# Side-chain variants of a minibinder against pyridoxine/pyridoxamine 5'-phosphate oxidase

The binder covers a helix face, a neighbouring strand edge and nearby loops on its target, pyridoxine/pyridoxamine 5'-phosphate oxidase from Janthinobacterium sp. All structures and binding outcomes here are computed, and none comes from an assay.

Target sequence: MSIADIRTDYTQAKLSELDTDPDPVAQFAKWFGEALRAEVPEPNAMSVSTVAANGRPSSRILLIKDFDQRGFTWFTNYESRKGQELAQNPHAALLFHWIPLEREVRIEGRVERVSSAESEQYFQSRPVKSRLSALASSQSHPVADRTALEAQYAKVEAQYGEHPPRPEHWGGYRLKPDYIEFWQGRASRLHDRIVYSLDKEGKWQRHRLQP

Starting 76-residue binder: MRYRRERRRLVYEVYEKYVWIIIKVGKQIYVFIIAVEELEGDEGKISEEELERRIEKAVKKFAELVEERERERRRQ

Folding the sequences together gives this model.
């Protein structure tokens, strides 16, 4: 079966609230696996939108690292613009756009930093060169050219070898979802939209929205 | 997909650019994504056997993390 056949099969599938998992994390895992199997480019890429204190939104592409029922996790520099905005307004939106399957997943919720211990565990699980690169980048002044960054990497490698420490401002964020929407494009333009909303008792409620 | 391995409650699938690891414990689902490029490091392309060894090492680390997380959850 070709990739084109696999993609066609998914784009012809209907999205019904009766056929989706009652747990939206399990449903997301199902769709993520389908995106991988269909060889969607960079299926772990997501747009992350944050909001400044004055109400102005901003967004950027990040890569999801892991997810489970606690939420959706990524690792980044806490001192970035998105980190500053999240400190003032912890709400964010994630958008996964799997174009070859005509699919979107829209996730909203509150973001918190993961614990220092969890950030440390994840950092230490990464390959040594990735850890060295993270440390070298954190010690560079802004706007360093490529040559300066390569020199900083060599310095860090010489100093720390296989045991670079985690940079102070490197760590994880987890979005705890309270809204997840699965969107399936249709040739008729009557798109399927199945939404999961977390109620006040912590239970997911599932319903269909108008296209 | 390049290949898939299944164990009792752990599945991982290796794609050209990504490794996808799924661990299910009862109703809990833990999913991890690793770029193959990250596993290869700065050495560029490595042998398929060496890449497989590095994948297995990462899978074991994530399985241990999940086991620790599940012990904490059960004791609460």
């Amino acid at each position: 079966m070709s990739i084109a056949d696999i993609r066609t099969d998914y784009t012809q599938a209907k999205l019904s609230e009766l056929d989706t998992d009652p747990d939206p994390v399990a449903q997301f895992a199902k769709w993520f696996g389908e995106a991988l199997r269909a060889e969607v480019p960079e299926p772990n890429a997501m747009s992350v939108s944050t909001v400044a204190a004055n109400g102005r939104p901003s967004s950027r592409i990040l890569l999801i690292k892991d997810f489970d029922q606690r939420g959706f996790t990524w690792f980044t520099n806490y001192e970035s613009r998105k980190g500053q905005e999240l400190a003032q307004n912890p709400h964010a939106a994630l958008l996964f756009h799997w174009i070859p399957l005509e699919r979107e997943v829209r996730i909203e919720g509150r973001v918190e930093r993961v614990s220092s211990a969890e950030s440390e565990q994840y950092f230490q699980s990464r390959p040594v060169k990735s850890r060295l690169s993270a440390l070298a980048s954190s010690q560079s002044h802004p706007v360093a050219d490529r040559t300066a960054l390569e020199a900083q990497y060599a310095k860090v490698e010489a100093q720390y070898g296989e045991h670079p420490p985690r940079p102070e401002h490197w760590g994880g964020y987890r979005l705890k979802p309270d809204y997840i929407e699965f969107w399936q494009g249709r040739a008729s333009r009557l798109h399927d939209r199945i939404v999961y909303s977390l109620d006040k008792e912590g239970k997911w409620q599932r319903h269909r929205l108008q296209p | 997909m390049r290949y898939r391995r299944e164990r009792r409650r752990l599945v991982y699938e290796v794609y050209e650019k990504y490794v996808w690891i799924i661990i299910k414990v009862g109703k809990q689902i833990y999913v991890f994504i690793i770029a193959v490029e990250e596993l290869e490091g700065d050495e560029g392309k490595i042998s398929e056997e060496e890449l497989e060894r590095r994948i297995e090492k990462a899978v074991k680390k994530f399985a241990e993390l999940v086991e620790e997380r599940e012990r904490e959850r059960r004791r609460q």

The binder's fourth strand pairs with the target, its Val31 and Ile33 forming backbone hydrogen bonds with target Phe67 and Lys65. Binder Tyr15, Tyr18 and Trp20 gather around target Leu36 on the helix. Every mutation is made in the binder, starting from the best design so far, called the template.

## 1. Positions 18 and 31

The first variant has histidine in place of Tyr18 and threonine in place of Val31. The tyrosine lies against target Leu36, Glu42, Pro43 and Asn44, and the valine against target Phe67.

The pair is predicted to be affinity-neutral, and the template stays. His18 only grazes the tyrosine's partners, while Thr31 keeps the strand pairing and adds a hydrogen bond to the backbone of target Phe67. The effects may cancel, or both may be small.

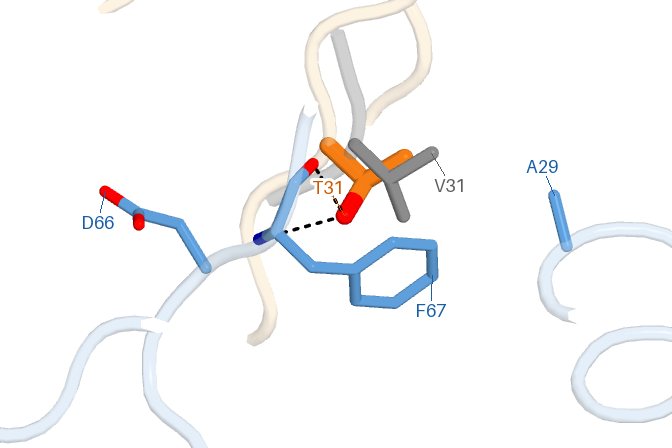
Threonine in place of Val31 near target Ala29, Asp66 and Phe67, with the old side chain gray, the new one orange and target residues blue. The close-ups each come from a single predicted structure, whose polar contacts are dashed; some don't hold up in repeat predictions, and the text doesn't count them.

## 2. Positions 20 and 28

This variant carries phenylalanine in place of Trp20, which covers target Phe32, Gly33 and Leu36, and asparagine in place of Gln28, which brushes target Gln69.

Its predicted affinity is maintained, leaving the template unchanged. Phe20 covers the same residues and Asn28 remains peripheral, suggesting that a smaller aromatic ring suffices on this nonpolar patch.

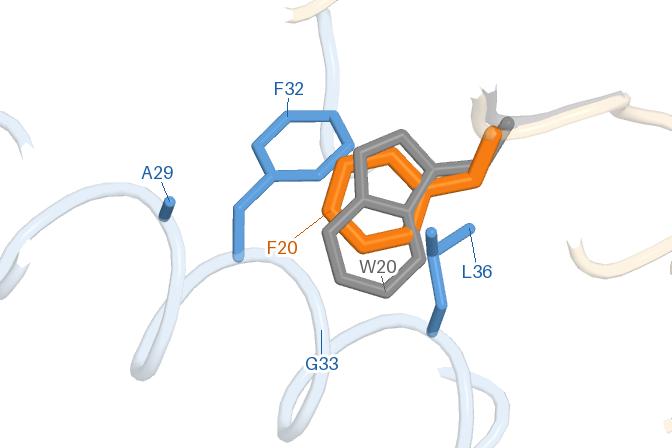
Phenylalanine in place of Trp20, with target Ala29, Phe32, Gly33 and Leu36.

## 3. Positions 20 and 31

Phenylalanine in place of Trp20 now accompanies serine in place of Val31. The original residues rest on the target's helix and its Phe67, respectively.

Modelled binding comes out about equal to that of the template, which is retained. Ser31 preserves its backbone pairing, although binder Ile33 loses its bond to target Lys65. Phe20 also reaches target Ala29 and Phe67, perhaps making up for serine's smaller size.

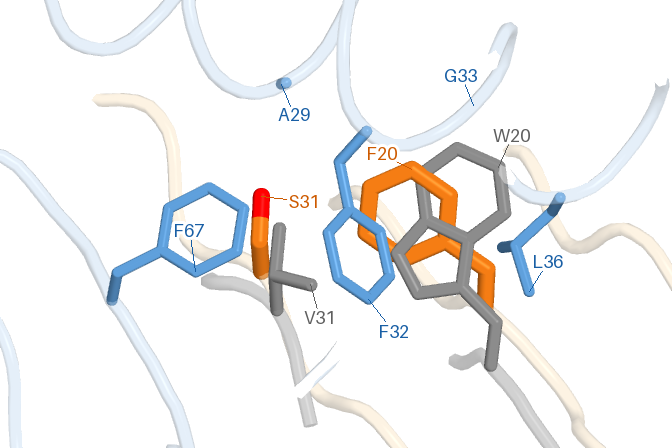
Phenylalanine in place of Trp20 and serine in place of Val31, with target Phe32, Leu36 and Phe67.

## 4. Positions 15, 18 and 29

Here serine stands in place of both Tyr15 and Tyr18, and histidine in place of Ile29. Both tyrosines contact target Leu36, and the isoleucine sits on target Ala26.

The set is predicted to be strongly affinity-reducing and is dropped. The serines hardly reach target Leu36, and His29 keeps a backbone bond to target Gln69 but loses the packing. Removing nonpolar cover at several points is the likely cause, with no single mutation isolated.

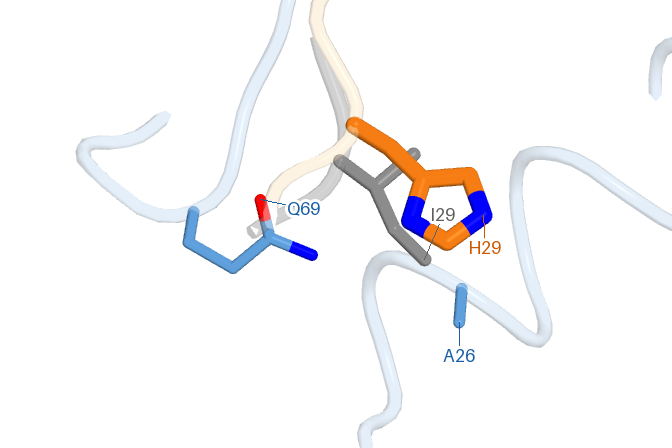
Histidine in place of Ile29, with target Ala26 and Gln69.

## 5. Positions 15, 24 and 32

The mutations are phenylalanine in place of Tyr15, isoleucine in place of Lys24 and lysine in place of Phe32. Tyr15 touches target Leu36, Lys24 has no stable partner, and binder Phe32 lies on target Asp66.

The variant's computed affinity increases, and it becomes the template. Phe15 contacts target Leu36 and Arg37, Ile24 has no steady contact, and Lys32 stays against target Asp66. Broader ring packing and a positive charge beside an acid may both help, but their shares cannot be separated.

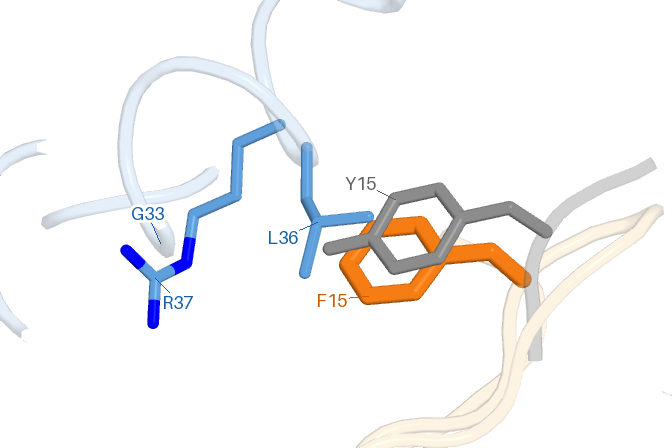
Phenylalanine in place of Tyr15, with target Gly33, Leu36 and Arg37.

## 6. Position 22

Valine in place of Ile22 shortens a third-strand residue that has no persistent contact with the target.

Predicted binding comes out stronger than for the template, and the mutation is carried forward. Val22 makes no steady contact either, so the contacts do not explain the gain.

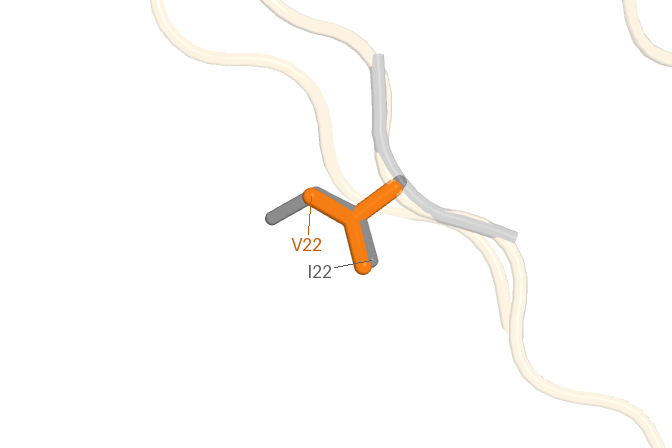
Valine in place of Ile22, with no target residue near enough to draw.

## 7. Position 65

Lysine in place of Leu65 alters a residue of the second helix that leans on target Gln121.

The mutation is computed to be affinity-neutral and is not kept. Lys65 forms a salt bridge with target Glu118, which may simply replace the value of the lost packing.

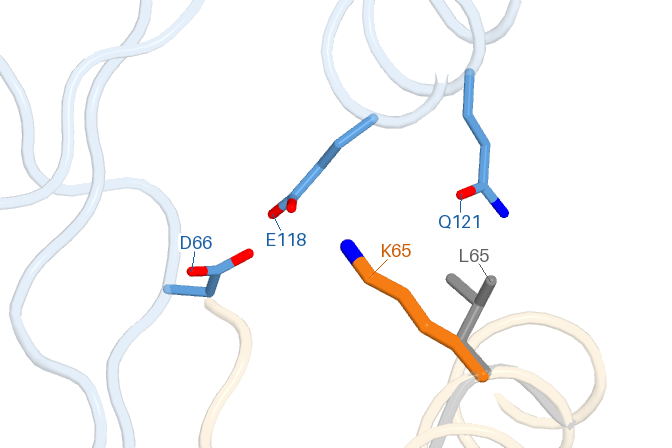
Lysine in place of Leu65, with target Asp66, Glu118 and Gln121.

## 8. Positions 15, 32 and 42

This variant has tryptophan in place of Phe15, asparagine in place of Lys32 and glutamate in place of Asp42. Phe15 contacts target Leu36 and Arg37, Lys32 meets target Asp66, and the loop residue Asp42 hydrogen-bonds to the backbone of target Lys129.

Its predicted affinity decreases, so the template stands. Trp15 keeps the same partners, Asn32 hydrogen-bonds to target Lys65 and Asp66, and Glu42 trades the backbone bond for a salt bridge with target Lys129. However, binder Glu13 loses its salt bridge to target Arg37, and binder Tyr18 leaves target Leu36. The bulkier ring may disturb these neighbours, though the other mutations could also contribute.

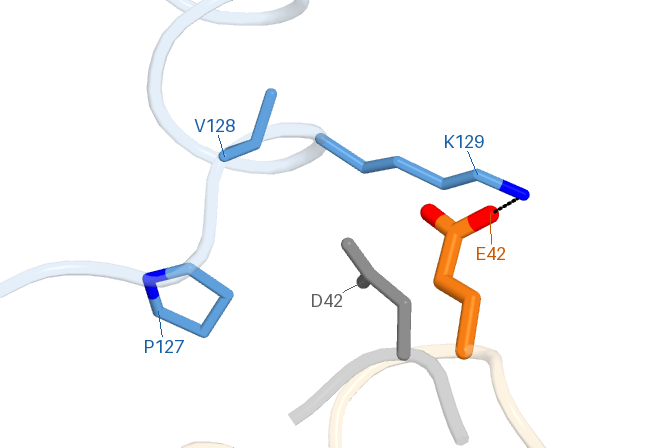
Glutamate in place of Asp42, with target Pro127, Val128 and Lys129.

## 9. Position 28

Glutamate in place of Gln28 adds a charge to the fourth strand, where the glutamine skims target Gln69.

Computed binding comes out level with the template, which stays. Glu28 is just as marginal a contact, probably leaving its charge little to act on.

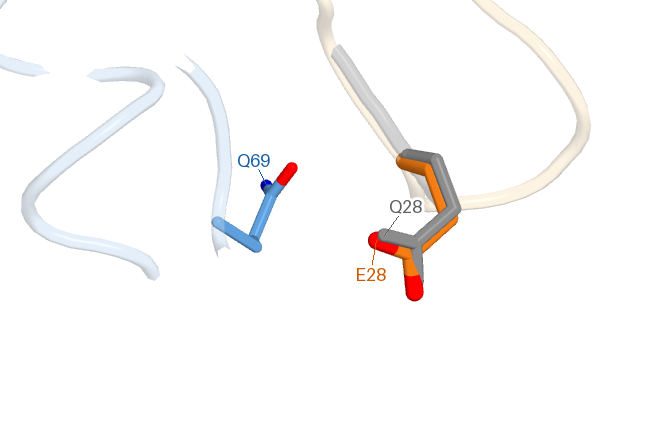
Glutamate in place of Gln28, with target Gln69.

## 10. Positions 13, 42 and 61

The variant combines aspartate in place of Glu13, tryptophan in place of Asp42 and tyrosine in place of Lys61. The original residues engage target Arg37, Lys129 and Gln121, respectively.

The combination is predicted to be affinity-reducing and is set aside. Asp13 loses the salt bridge, Trp42 lies on target Ser133, Leu149 and Tyr153, and Tyr61 contacts target Gln121 and Ser125. The binder shifts, and its Trp20 leaves target Phe32. Losses along that helix plausibly outweigh the new contacts.

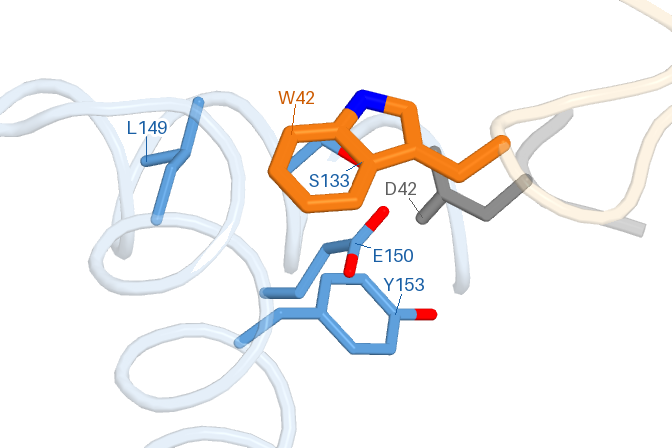
Tryptophan in place of Asp42, with the old binder overlaid on the new pose beside target Ser133, Leu149, Glu150 and Tyr153.

## 11. Positions 18 and 42

Tryptophan in place of Asp42 recurs, with asparagine in place of Tyr18. The aspartate contacts target Lys129, and the tyrosine target Leu36, Pro43 and Asn44.

The variant's modelled affinity is maintained, and neither mutation is adopted. Asn18 makes little contact, while Trp42 rests on target Lys129 and hydrogen-bonds to target Ser130. Tryptophan thus seems tolerable here, possibly offsetting the lost tyrosine ring.

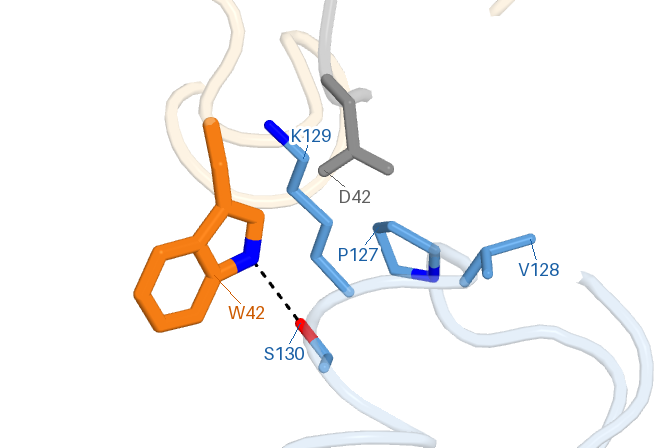
Tryptophan in place of Asp42, with target Pro127, Val128, Lys129 and Ser130.

## 12. Position 65

Threonine in place of Leu65 puts a small polar residue where leucine meets target Gln121.

Predicted binding comes out about the same, and the template holds. Thr65 hydrogen-bonds to that glutamine. As with lysine, a polar contact appears to serve as well as packing.

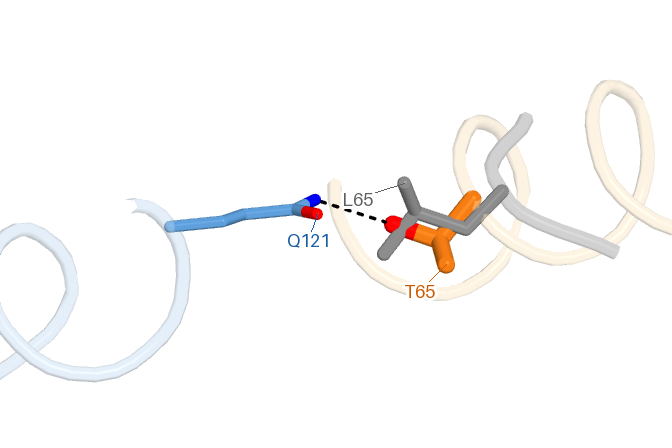
Threonine in place of Leu65, with target Gln121.

## 13. Positions 9 and 28

Asparagine in place of Arg9 joins glutamate in place of Gln28. The arginine sits in a loop without a steady partner, and the glutamine scarcely reaches target Gln69.

The pair is predicted to be affinity-enhancing and gives the new template. Asn9 only brushes target Ile3 and Glu28 stays peripheral, but binder Glu6 and Val11 now contact target Ile3, and binder Trp20 reaches target Ile6. Since Glu28 alone is neutral, Asn9 probably contributes, by itself or jointly, perhaps by letting the target's N-terminus settle on the binder's sheet.

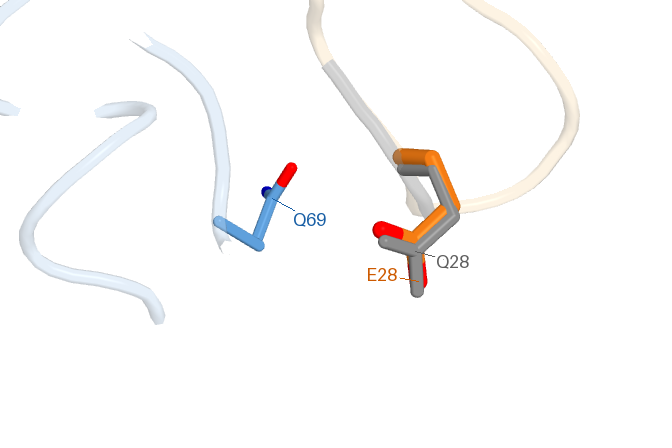
Glutamate in place of Gln28, beside target Gln69.

## 14. Position 20

Phenylalanine in place of Trp20 now comes alone. The tryptophan spans target Ile6, Ala29, Phe32, Gly33 and Leu36.

The variant's expected affinity is maintained, and the template keeps tryptophan. Phe20 retains only target Phe32, Gly33 and Leu36, which suggests that these are the position's main partners.

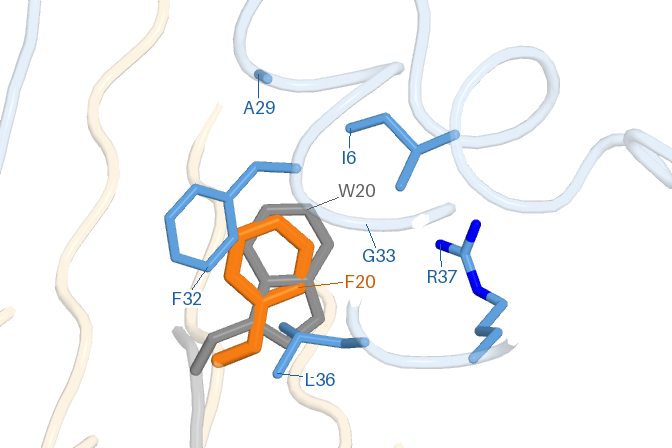
Phenylalanine in place of Trp20, with target Ile6, Ala29, Phe32, Gly33 and Leu36.

## The resulting design and the target's preferences

Variant 13 is the best overall, with predicted binding far stronger than the start's. It carries Asn9, Phe15, Val22, Ile24, Glu28 and Lys32.

Final sequence: MRYRRERRNLVYEVFEKYVWIVIIVGKEIYVKIIAVEELEGDEGKISEEELERRIEKAVKKFAELVEERERERRRQ

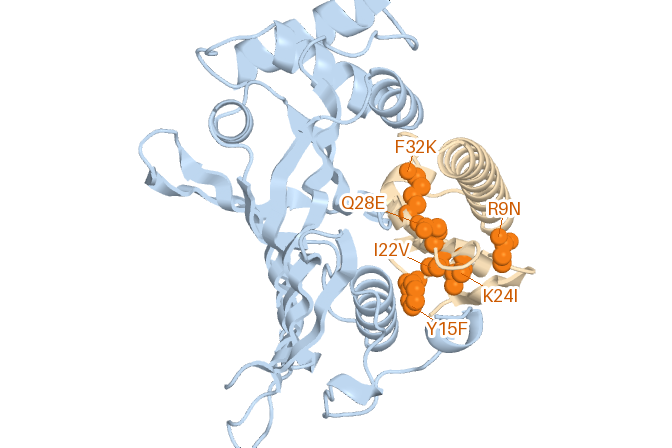
The whole final complex, with the target pale blue, the binder pale orange and side chains that differ from the start as orange spheres.

The predictions favor a binder that pairs with the target's strand edge through positions 31 and 33 and covers the adjacent helix with nonpolar side chains. That cover comes from phenylalanine at 15, tryptophan or phenylalanine at 20, tyrosine at 18 and isoleucine at 29. Binder Val11, Val22 and Ile24 offer an aliphatic surface to the target's N-terminus in the final model. The favored designs also have glutamate at 13, reaching target Arg37, along with lysine at 32 and asparagine at 9, although none of these is tested alone.

Binder positions 28, 31 and 65 accept polar replacements, and added hydrogen bonds or salt bridges do not reliably improve predicted binding. Tyr18 is replaceable in some combinations. The predictions disfavor stripping the packing from positions 15, 18 and 29 together, or gaining peripheral contacts while loosening those with target Phe32, Leu36 and Arg37.